Target, a 2'-5' RNA ligase family protein from Saccharopolyspora: MPEEGVTALVVPVPEVDPLLAAVAARFPDAVRPLPAHVTLLYPFVPVDDQVVADLAEVFAGRPPLRVEFAECRRAGGFAALLPDPADGLSALIGELRRRWPDVLPYGGRFGTEVDAHVTVALNTAEQVAEAVEREIVPRFAPIRAELREVWLLVFRGGWQVHRRFELTG

Starting antibody Fv: VH: QVQLVESGAEVKKPGSSVKVSCKASGGTLNPFNLSWVRQAPGQGPEWMGGIINLRGTAKYAPKFQGRVTITADDFAGTVYMELSSLRSEDTAMYYCAKKDYGYQGEKEQVWGKGTTVTVSS VL: QSVLTQPPSVSAAPGQKVTISCSGSSSNIGLFSVSWYQQLPGTAPKLLIYDNSNRPSGIPDRFSGSKSGTSATLGITGLQTGDEADYYCGTIDLSLGNTWVFGGGTKLTVL

Predicted starting complex, target first:
């Protein structure tokens, strides 16, 4: 369970939601009740007006990103789709890291960088994540997506969207 | 529990190369978060490099950059480490090691038993 | 060339407590999670502690880990003769290009 008041920056990817629904139908414990998304930075900083203003500046003038999710990567009970091209998402992550250099992805558990991805199985048996990769992902991938916004989420008894930032160009 | 198995011990001459493989016992090895670590006699372990990102590209310790190449053969389910321009100080036990991730973070690491590479003239 | 410094040896009697320190810097322990490893003679290293203080399944609670600032500590209580081993800390180092590094090791002798 996330701690109350913790924040996250995510890009929603509704085009992957049908895949997550198929995973949940067979393996309900392998997905959380969250929409498909790319995490840009989690945990992030506490919300205040200056943080929101700084985020608006980071995302201002950035265009929607066109990506394809085809490649699946798996490790133990974790499986994820990788975006192609990844450079737009990597640039957003890089700018957030440059602006908040002391805020490490996942508290530093994976170093200073984590590749952009959409999680499709998490915290499950290795055999389940393997089945998702082998049997479910091929039914949906490749998935083409247009990424149009970033959400600042705050955990208050559940994840809530505190602010949305549009990628309009 | 899955075990990692390195290829057999090798004796090499200075200036040559060695290529060591790593496979999972009884299954296919997914290369994500797999590292190579060596340990010279009487010394501590030394991380050489690994496939530690989702893109599956190898990352190398600065000491070994330019001499080590780590590759994966997804068809064979095998990860390889090749060390070139061998010197006597490369004599060591070489391990492959893999983190096994659950949702709540790393809860296990699996290490191979190691394989010896001896460099002598 | 380890950037993580450990005492070369420690010793104590069965039943006693020891601590093993790992000194690093703001580019490693100060930023990243610390792991601890036990290496029994003739075997591969075995993970004892991950993410600074968590124990993998099967590791008894007499093994503990913590970090403060740029230093980490492994604690072992209720020492047993089977605890005689080499112990290593490990973490990521930013100045080495976000690559893994081990400490030089500490030999624990149980007298």
């Amino acid at each position: 369970m996330p701690e109350e008041g913790v924040t996250a920056l995510v890009v929603p990817v509704p085009e992957v939601d049908p895949l997550l629904a198929a995973v949940a139908a067979r393996f309900p414990d392998a997905v959380r009740p969250l929409p498909a998304h790319v995490t840009l930075l989690y945990p992030f900083v506490p919300v205040d007006d200056q943080v929101v203003a700084d985020l608006a500046e980071v995302f201002a003038g950035r265009p929607p990103l066109r990506v394809e999710f085809a490649e699946c990567r798996r490790a133990g009970g974790f499986a994820a789709l990788l975006p192609d091209p990844a450079d737009g998402l990597s640039a957003l992550i890089g700018e957030l890291r440059r602006r908040w250099p002391d805020v490490l992805p996942y508290g530093g558990r994976f170093g200073t960088e984590v590749d952009a991805h959409v999680t499709v199985a998490l915290n499950t048996a290795e055999q389940v994540a393997e089945a998702v990769e082998r049997e479910i992902v091929p039914r949906f991938a490749p998935i083409r997506a247009e990424l149009r916004e970033v959400w600042l989420l705050v955990f208050r008894g559940g994840w809530q969207v505190h602010r949305r930032f549009e990628l309009t160009g | 529990q899955v075990q990692l198995v390195e290829s057999g011990a090798e004796v090499k001459k200075p200036g040559s190369s060695v290529k060591v493989s790593c496979k999972a016992s009884g299954g296919t090895l997914n290369p994500f978060n797999l590292s190579w670590v060596r340990q010279a006699p009487g010394q501590g372990p030394e991380w050489m490099g690994g496939i530690i990102n989702l893109r599956g590209t190898a990352k190398y310790a600065p000491k070994f950059q330019g001499r080590v190449t780590i590759t994966a053969d997804d068809f064979a389910g095998t990860v390889y480490m090749e060390l070139s321009s061998l010197r006597s100080e490369d004599t060591a036990m070489y391990y492959c090691a893999k983190k096994d991730y659950g949702y709540q973070g790393e809860k296990e690491q699996v290490w191979g038993k190691g394989t010896t590479v001896t460099v002598s003239s | 060339q380890s950037v993580l410094t450990q005492p070369p040896s420690v010793s104590a009697a069965p039943g006693q407590k020891v601590t093993i320190s790992c000194s690093g810097s703001s580019s490693n322990i100060g930023l990243f999670s610390v792991s601890w490893y036990q290496q029994l003679p003739g075997t591969a290293p075995k993970l004892l502690i991950y993410d600074n203080s968590n124990r993998p399944s099967g590791i008894p609670d007499r093994f503990s880990g913590s970090k403060s600032g740029t230093s980490a500590t492994l604690g072992i209580t209720g020492l047993q003769t089977g605890d005689e081993a080499d112990y290593y800390c490990g973490t990521i180092d930013l100045s080495l290009g976000n690559t893994w590094v081990f400490g030089g090791g500490t030999k624990l002798t149980v007298l």

The site spans the target's strand around R73 to A75, the nearby L82 and P83, and loops from D102 to A125. At the start, CDR-H1 meets target R74 and A75, CDR-H2 lies against R73, L82, D115 and H117, CDR-H3 reaches F110 and L122, and VL covers the stretch from L104 to T112. Antibody residues are labelled VH or VL and numbered sequentially along each chain. All structures and binding changes here are computed, with none measured at the bench.

## Design 1

VH F32->L is predicted to boost binding. Leucine rests on target A75 in place of the ring, and VH L54 gains contact with target F78. The smaller side chain may let the neighbouring loops settle closer. This becomes the parent sequence.

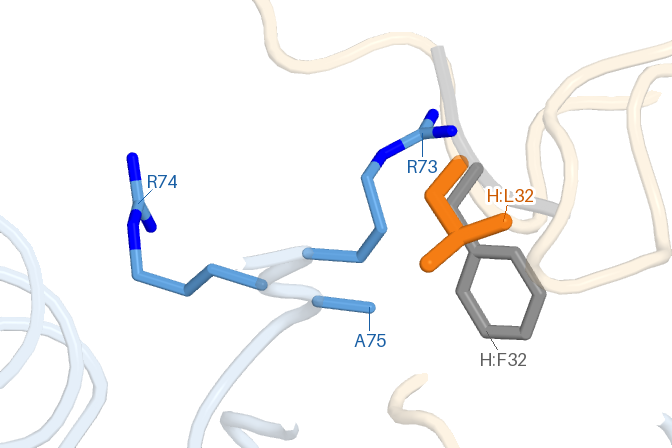
VH F32->L beside target R73, R74 and A75, with the old side chain gray, the new one orange and the target's residues blue. Each close-up shows one of several predicted models, with close polar atoms joined by dashes; the text goes by what most predictions agree on, which may be fewer bonds.

## Design 2

With VH R55->F / VL N98->D, predicted affinity is far lower, and no reliable complex emerges. In the parent, VH R55 lies against target L82 and hydrogen-bonds to the P83 backbone, while VL N98 hydrogen-bonds to target T112. Phenylalanine has no side-chain donor and aspartate adds a charge, so either could be responsible. The parent stays.

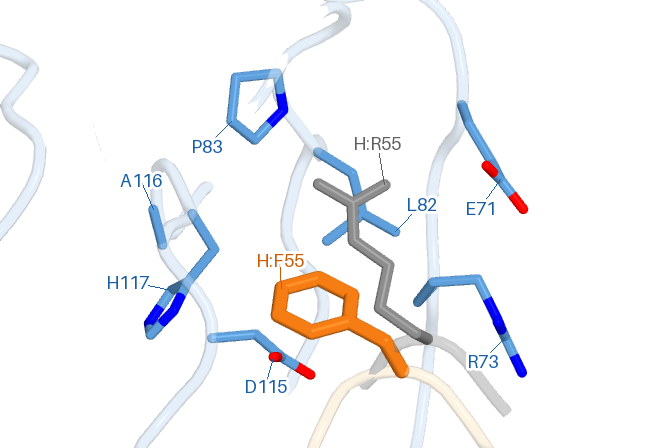
VH R55->F, placed on the parent's pose, near target R73, L82, P83 and D115.

## Design 3

VH N30->E / VH K107->I makes the modelled interaction weaker. Glutamate touches target A75 but gives up the asparagine's hydrogen bond to the R74 backbone. In CDR-H3, isoleucine reaches target R109, where lysine had no stable partner. The lost bond may outweigh that gain, and neither mutation is kept.

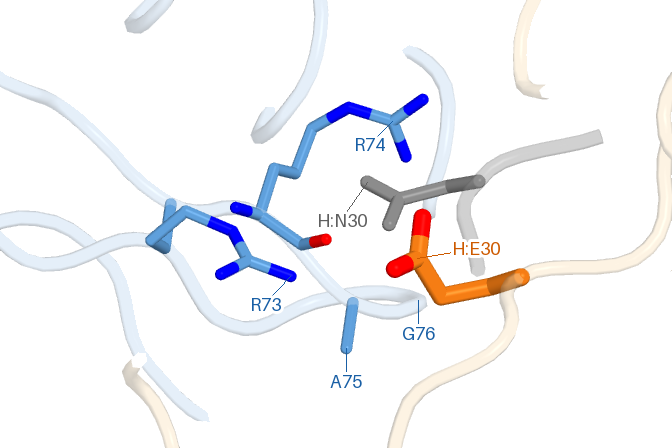
VH N30->E beside target R73 to G76.

## Design 4

Predicted binding is much weaker for VH D100->F / VH G102->A / VH K107->L, which cannot be placed on the target with confidence. In the parent, VH D100 only grazes target G76 and G77, VH G102 grazes F110, and VH K107 has no lasting contact. These sparse contacts do not explain the drop; CDR-H3 may change shape. All three are discarded.

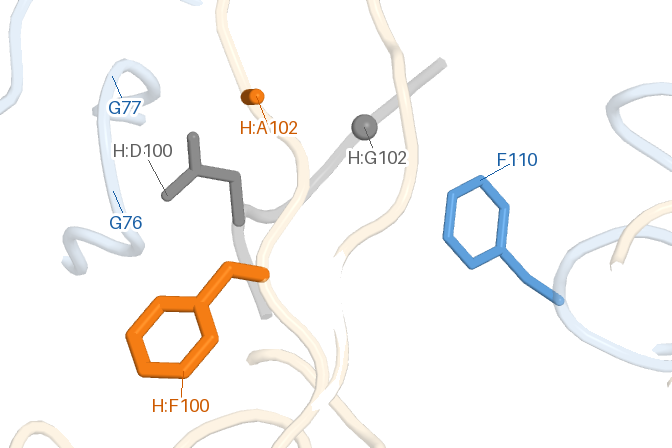
VH D100->F / VH G102->A near target G76, G77 and F110.

## Design 5

For VH Y101->F / VL S33->V / VL I92->W, predicted affinity is higher. VH F101 keeps the tyrosine's contact with target F78 and adds F110. Valine sits against target G108 and R109, which serine only brushed. Tryptophan covers target F110 and G111 as isoleucine did, and adds a hydrogen bond to the R109 backbone, although VH L54 loses target F78.

Glycines leave a loop's backbone exposed, which plausibly suits close nonpolar packing and an indole donor. The three share the credit and enter the parent sequence together.

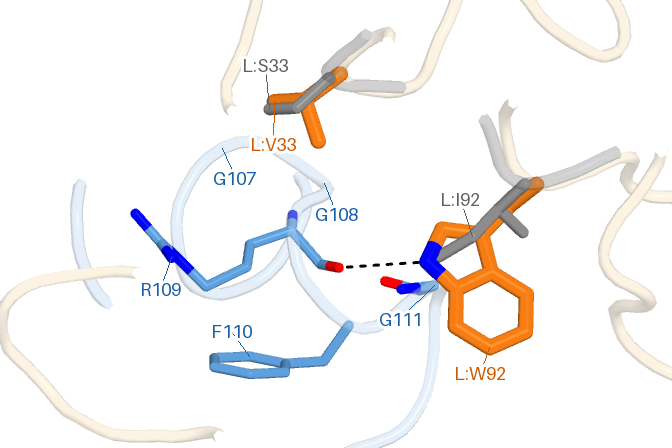
VL I92->W / VL S33->V along target G107 to G111.

## Design 6

VH L54->E / VL D51->I / VL L94->N is predicted to diminish binding sharply, leaving no credible pose. Glutamate puts a negative charge where leucine packed against target L82, H117 and the acidic D115. Isoleucine cannot form the salt bridge between VL D51 and target R109. VL L94 hardly reached target T112, so the first two mutations are the likelier causes. The parent is unchanged.

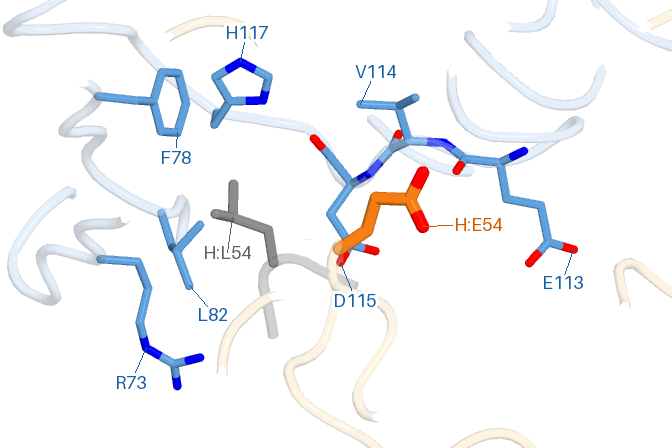
VH L54->E, placed on the parent's pose, among target R73, F78, L82, D115 and H117.

## Design 7

The modelled interaction gets stronger with VH Q104->M / VH K107->L. Where glutamine leaned on target N123, methionine pairs with it backbone to backbone. Leucine gives up the lysine's hydrogen bond to N123 and has no persistent contact. Meanwhile VH D100 settles onto target A75 and G76, and VH L54 regains F78. Better seating of CDR-H3 may explain the gain, and both mutations join the parent sequence.

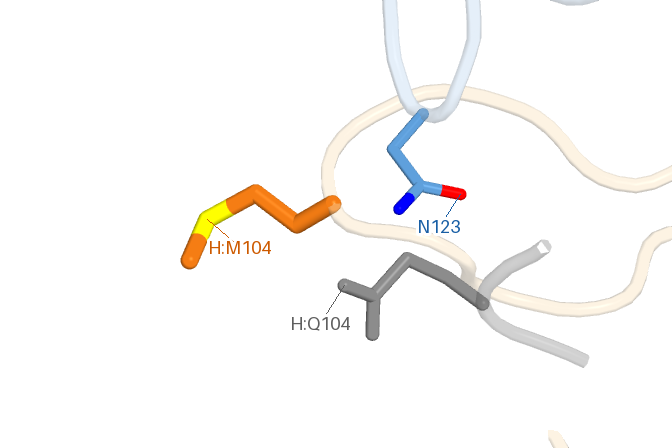
VH Q104->M beside target N123, with the earlier binder placed on the new pose.

## Design 8

VH G102->E / VL F32->I / VL W92->F gives far lower predicted affinity. VL I32 keeps target L104 and G108 but loses G111 and T112, and VL F92 lacks the tryptophan's hydrogen bond to the R109 backbone. VH E102 bonds to target R109 through its own backbone, while VH D100 leaves A75 and G76. Poorer coverage of the target loop and a displaced CDR-H3 could both contribute. None is carried forward.

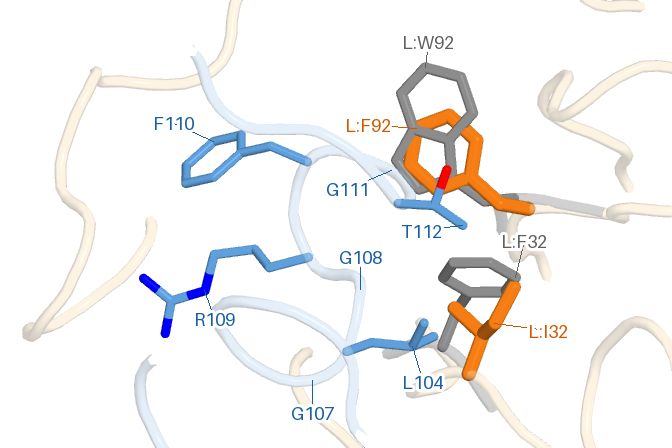
VL F32->I / VL W92->F against target L104 and G107 to T112.

## Design 9

On its own, VH G102->H is predicted to diminish binding greatly. Histidine gains hydrogen bonds to target R109 and N123, where glycine made only glancing contacts. However, VH F101 loses its backbone pairing with target G77, and VH D100 leaves A75 and G76. Together with the alanine and glutamate designs, this suggests that the loop needs glycine's small size or flexibility to lie along the target. Glycine stays.

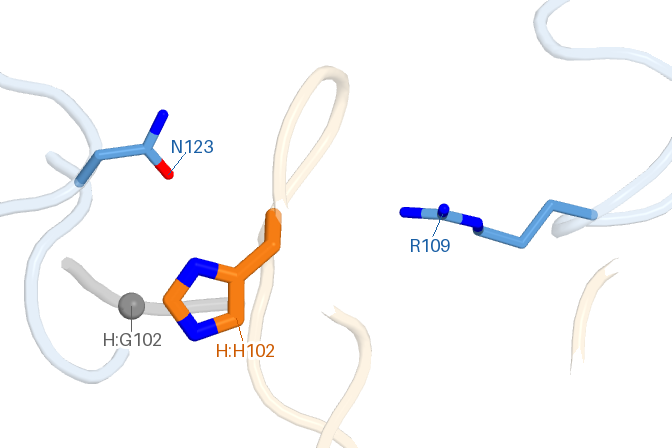
VH G102->H near target R109 and N123, with the parent placed on the new pose.

## Design 10

After VH L54->G, predicted binding is much weaker and the docking becomes uncertain. Leucine packed among target F78, L82 and H117 while its backbone bonded to R73 and D115. Glycine empties that space and probably loosens the loop. As with glutamate, the result points to a need for nonpolar bulk, and leucine is retained.

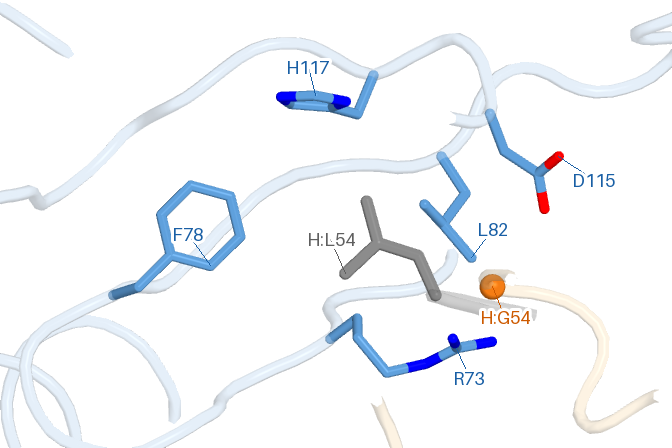
VH L54->G among target R73, F78, L82, D115 and H117.

## Design 11

VH R55->L makes the modelled interaction far weaker, with no dependable pose. Leucine might mimic the arginine's packing on target L82, but its side chain cannot hydrogen-bond to the P83 backbone. Losing arginine is enough by itself to cause a large drop, so the parent keeps it.

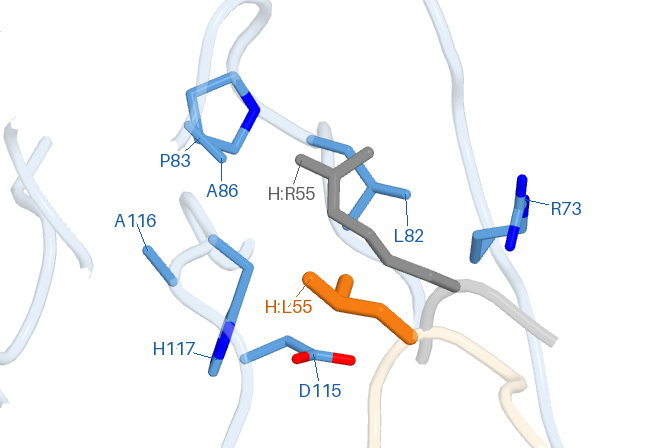
VH R55->L, placed on the parent's pose, near target R73, L82, P83 and D115.

## Design 12

Predicted affinity is much lower for VH N30->E / VH G105->A / VL F32->Y, and no convincing complex forms. Glutamate again replaces the hydrogen-bond partner of target R74. Alanine adds bulk where glycine skimmed target N123, and tyrosine adds a hydroxyl to the ring covering L104, G108, G111 and T112. Their effects cannot be separated, and all are dropped.

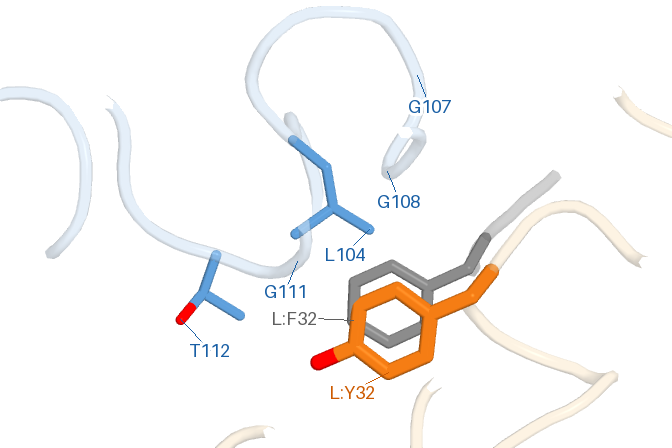
VL F32->Y beside target L104, G108, G111 and T112.

## Design 13

With VH R55->V, predicted binding is far weaker. Valine keeps the backbone hydrogen bond to target R73 and touches D115, but the bonds to D115 and P83 and the packing on L82 disappear. CDR-H3 also loses contacts with target A75 to G77. All three nonpolar replacements fare badly, suggesting that this position needs both reach and a side-chain donor. Arginine remains.

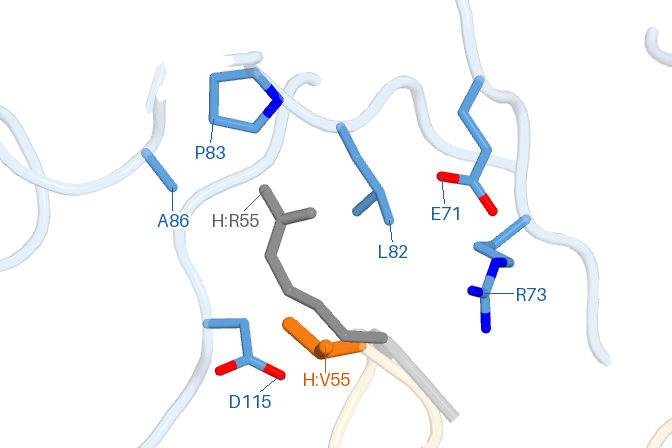
VH R55->V near target R73, L82, P83 and D115.

## Design 14

VH M104->A leaves predicted affinity about the same. Alanine preserves the backbone pairing with target N123, though VL W92 loses its hydrogen bond to target R109. The methionine side chain thus appears dispensable, and that tryptophan bond may not be essential either. With no clear gain, the parent stays.

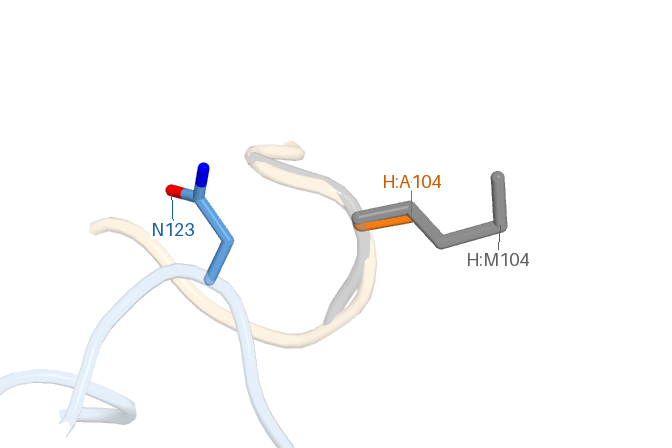
VH M104->A beside target N123.

## Design 15

The modelled interaction gets much weaker with VH N30->W. Tryptophan lies against target R74 but does not reproduce the asparagine's hydrogen bond to its backbone. As in the glutamate designs, a small amide seems better suited to this strand, and asparagine is kept.

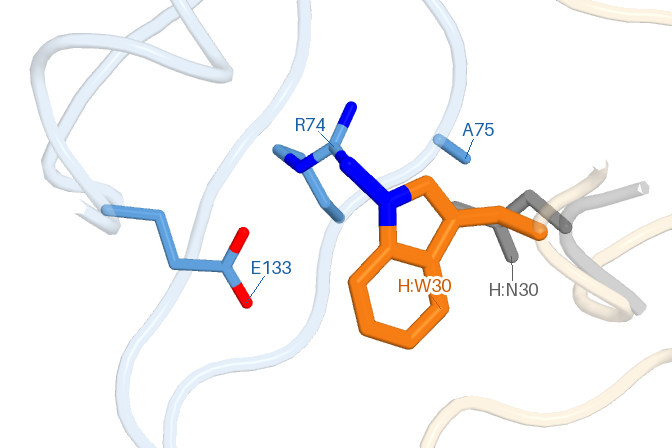
VH N30->W near target R74, A75 and E133.

## Design 16

VH G56->W is predicted to diminish binding substantially. The indole packs against target R73, which glycine scarcely met. Next door, VH R55 loses its backbone bond to R73 and its packing on D115, and VH D100 leaves target A75. The added bulk probably pushes CDR-H2 out of position, so the mutation is not kept.

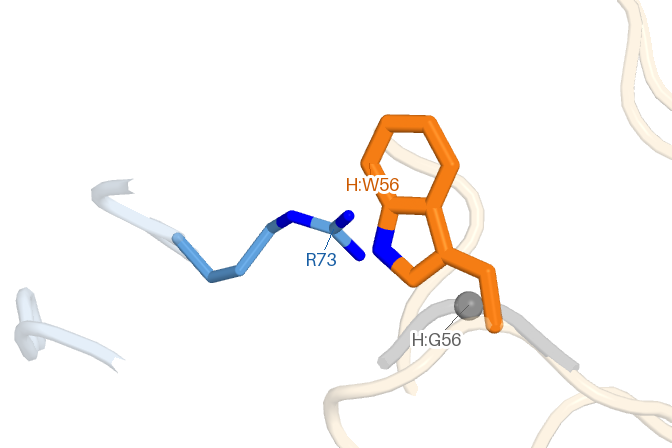
VH G56->W beside target R73.

## What the predictions favor

Design 7 is the best overall, with a confidently modelled interface and far higher predicted affinity than the start. It carries VH F32->L / VH Y101->F / VH Q104->M / VH K107->L / VL S33->V / VL I92->W.

Its sequence: VH: QVQLVESGAEVKKPGSSVKVSCKASGGTLNPLNLSWVRQAPGQGPEWMGGIINLRGTAKYAPKFQGRVTITADDFAGTVYMELSSLRSEDTAMYYCAKKDFGYMGELEQVWGKGTTVTVSS VL: QSVLTQPPSVSAAPGQKVTISCSGSSSNIGLFVVSWYQQLPGTAPKLLIYDNSNRPSGIPDRFSGSKSGTSATLGITGLQTGDEADYYCGTWDLSLGNTWVFGGGTKLTVL

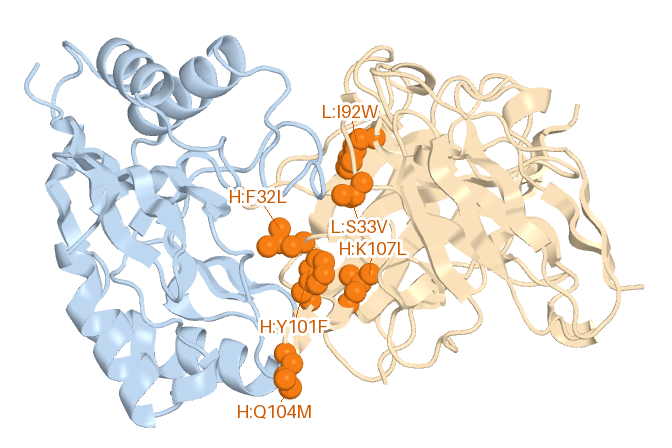
The final complex, with the target pale blue, the binder pale orange and the side chains that differ from the start as orange spheres.

The predictions favor a CDR-H2 whose backbone bonds to target R73 and D115, with nonpolar VH L54 among F78, L82 and H117, and the long donor VH R55 reaching P83. CDR-H1 is best served by a small amide at VH 30 for the target R74 backbone and by leucine at VH 32 over A75. CDR-H3 pairs through its backbone with target G77, N123 and T124, and the side chain at VH 104 seems to matter little.

Around target L104 to T112, the favored arrangement has aromatic VH F101, VL F32 and VL W92, nonpolar VL V33, acidic VL D51 opposite R109, and VL N98 bonding to T112. These preferences are less certain, since the positions were only changed in combination.

The predictions argue against stripping the side chain from VH 54, making VH 55 nonpolar, or putting bulk at VH 30, G56 or G102. At those last three positions, new contacts do not make up for the backbone hydrogen bonds that are lost.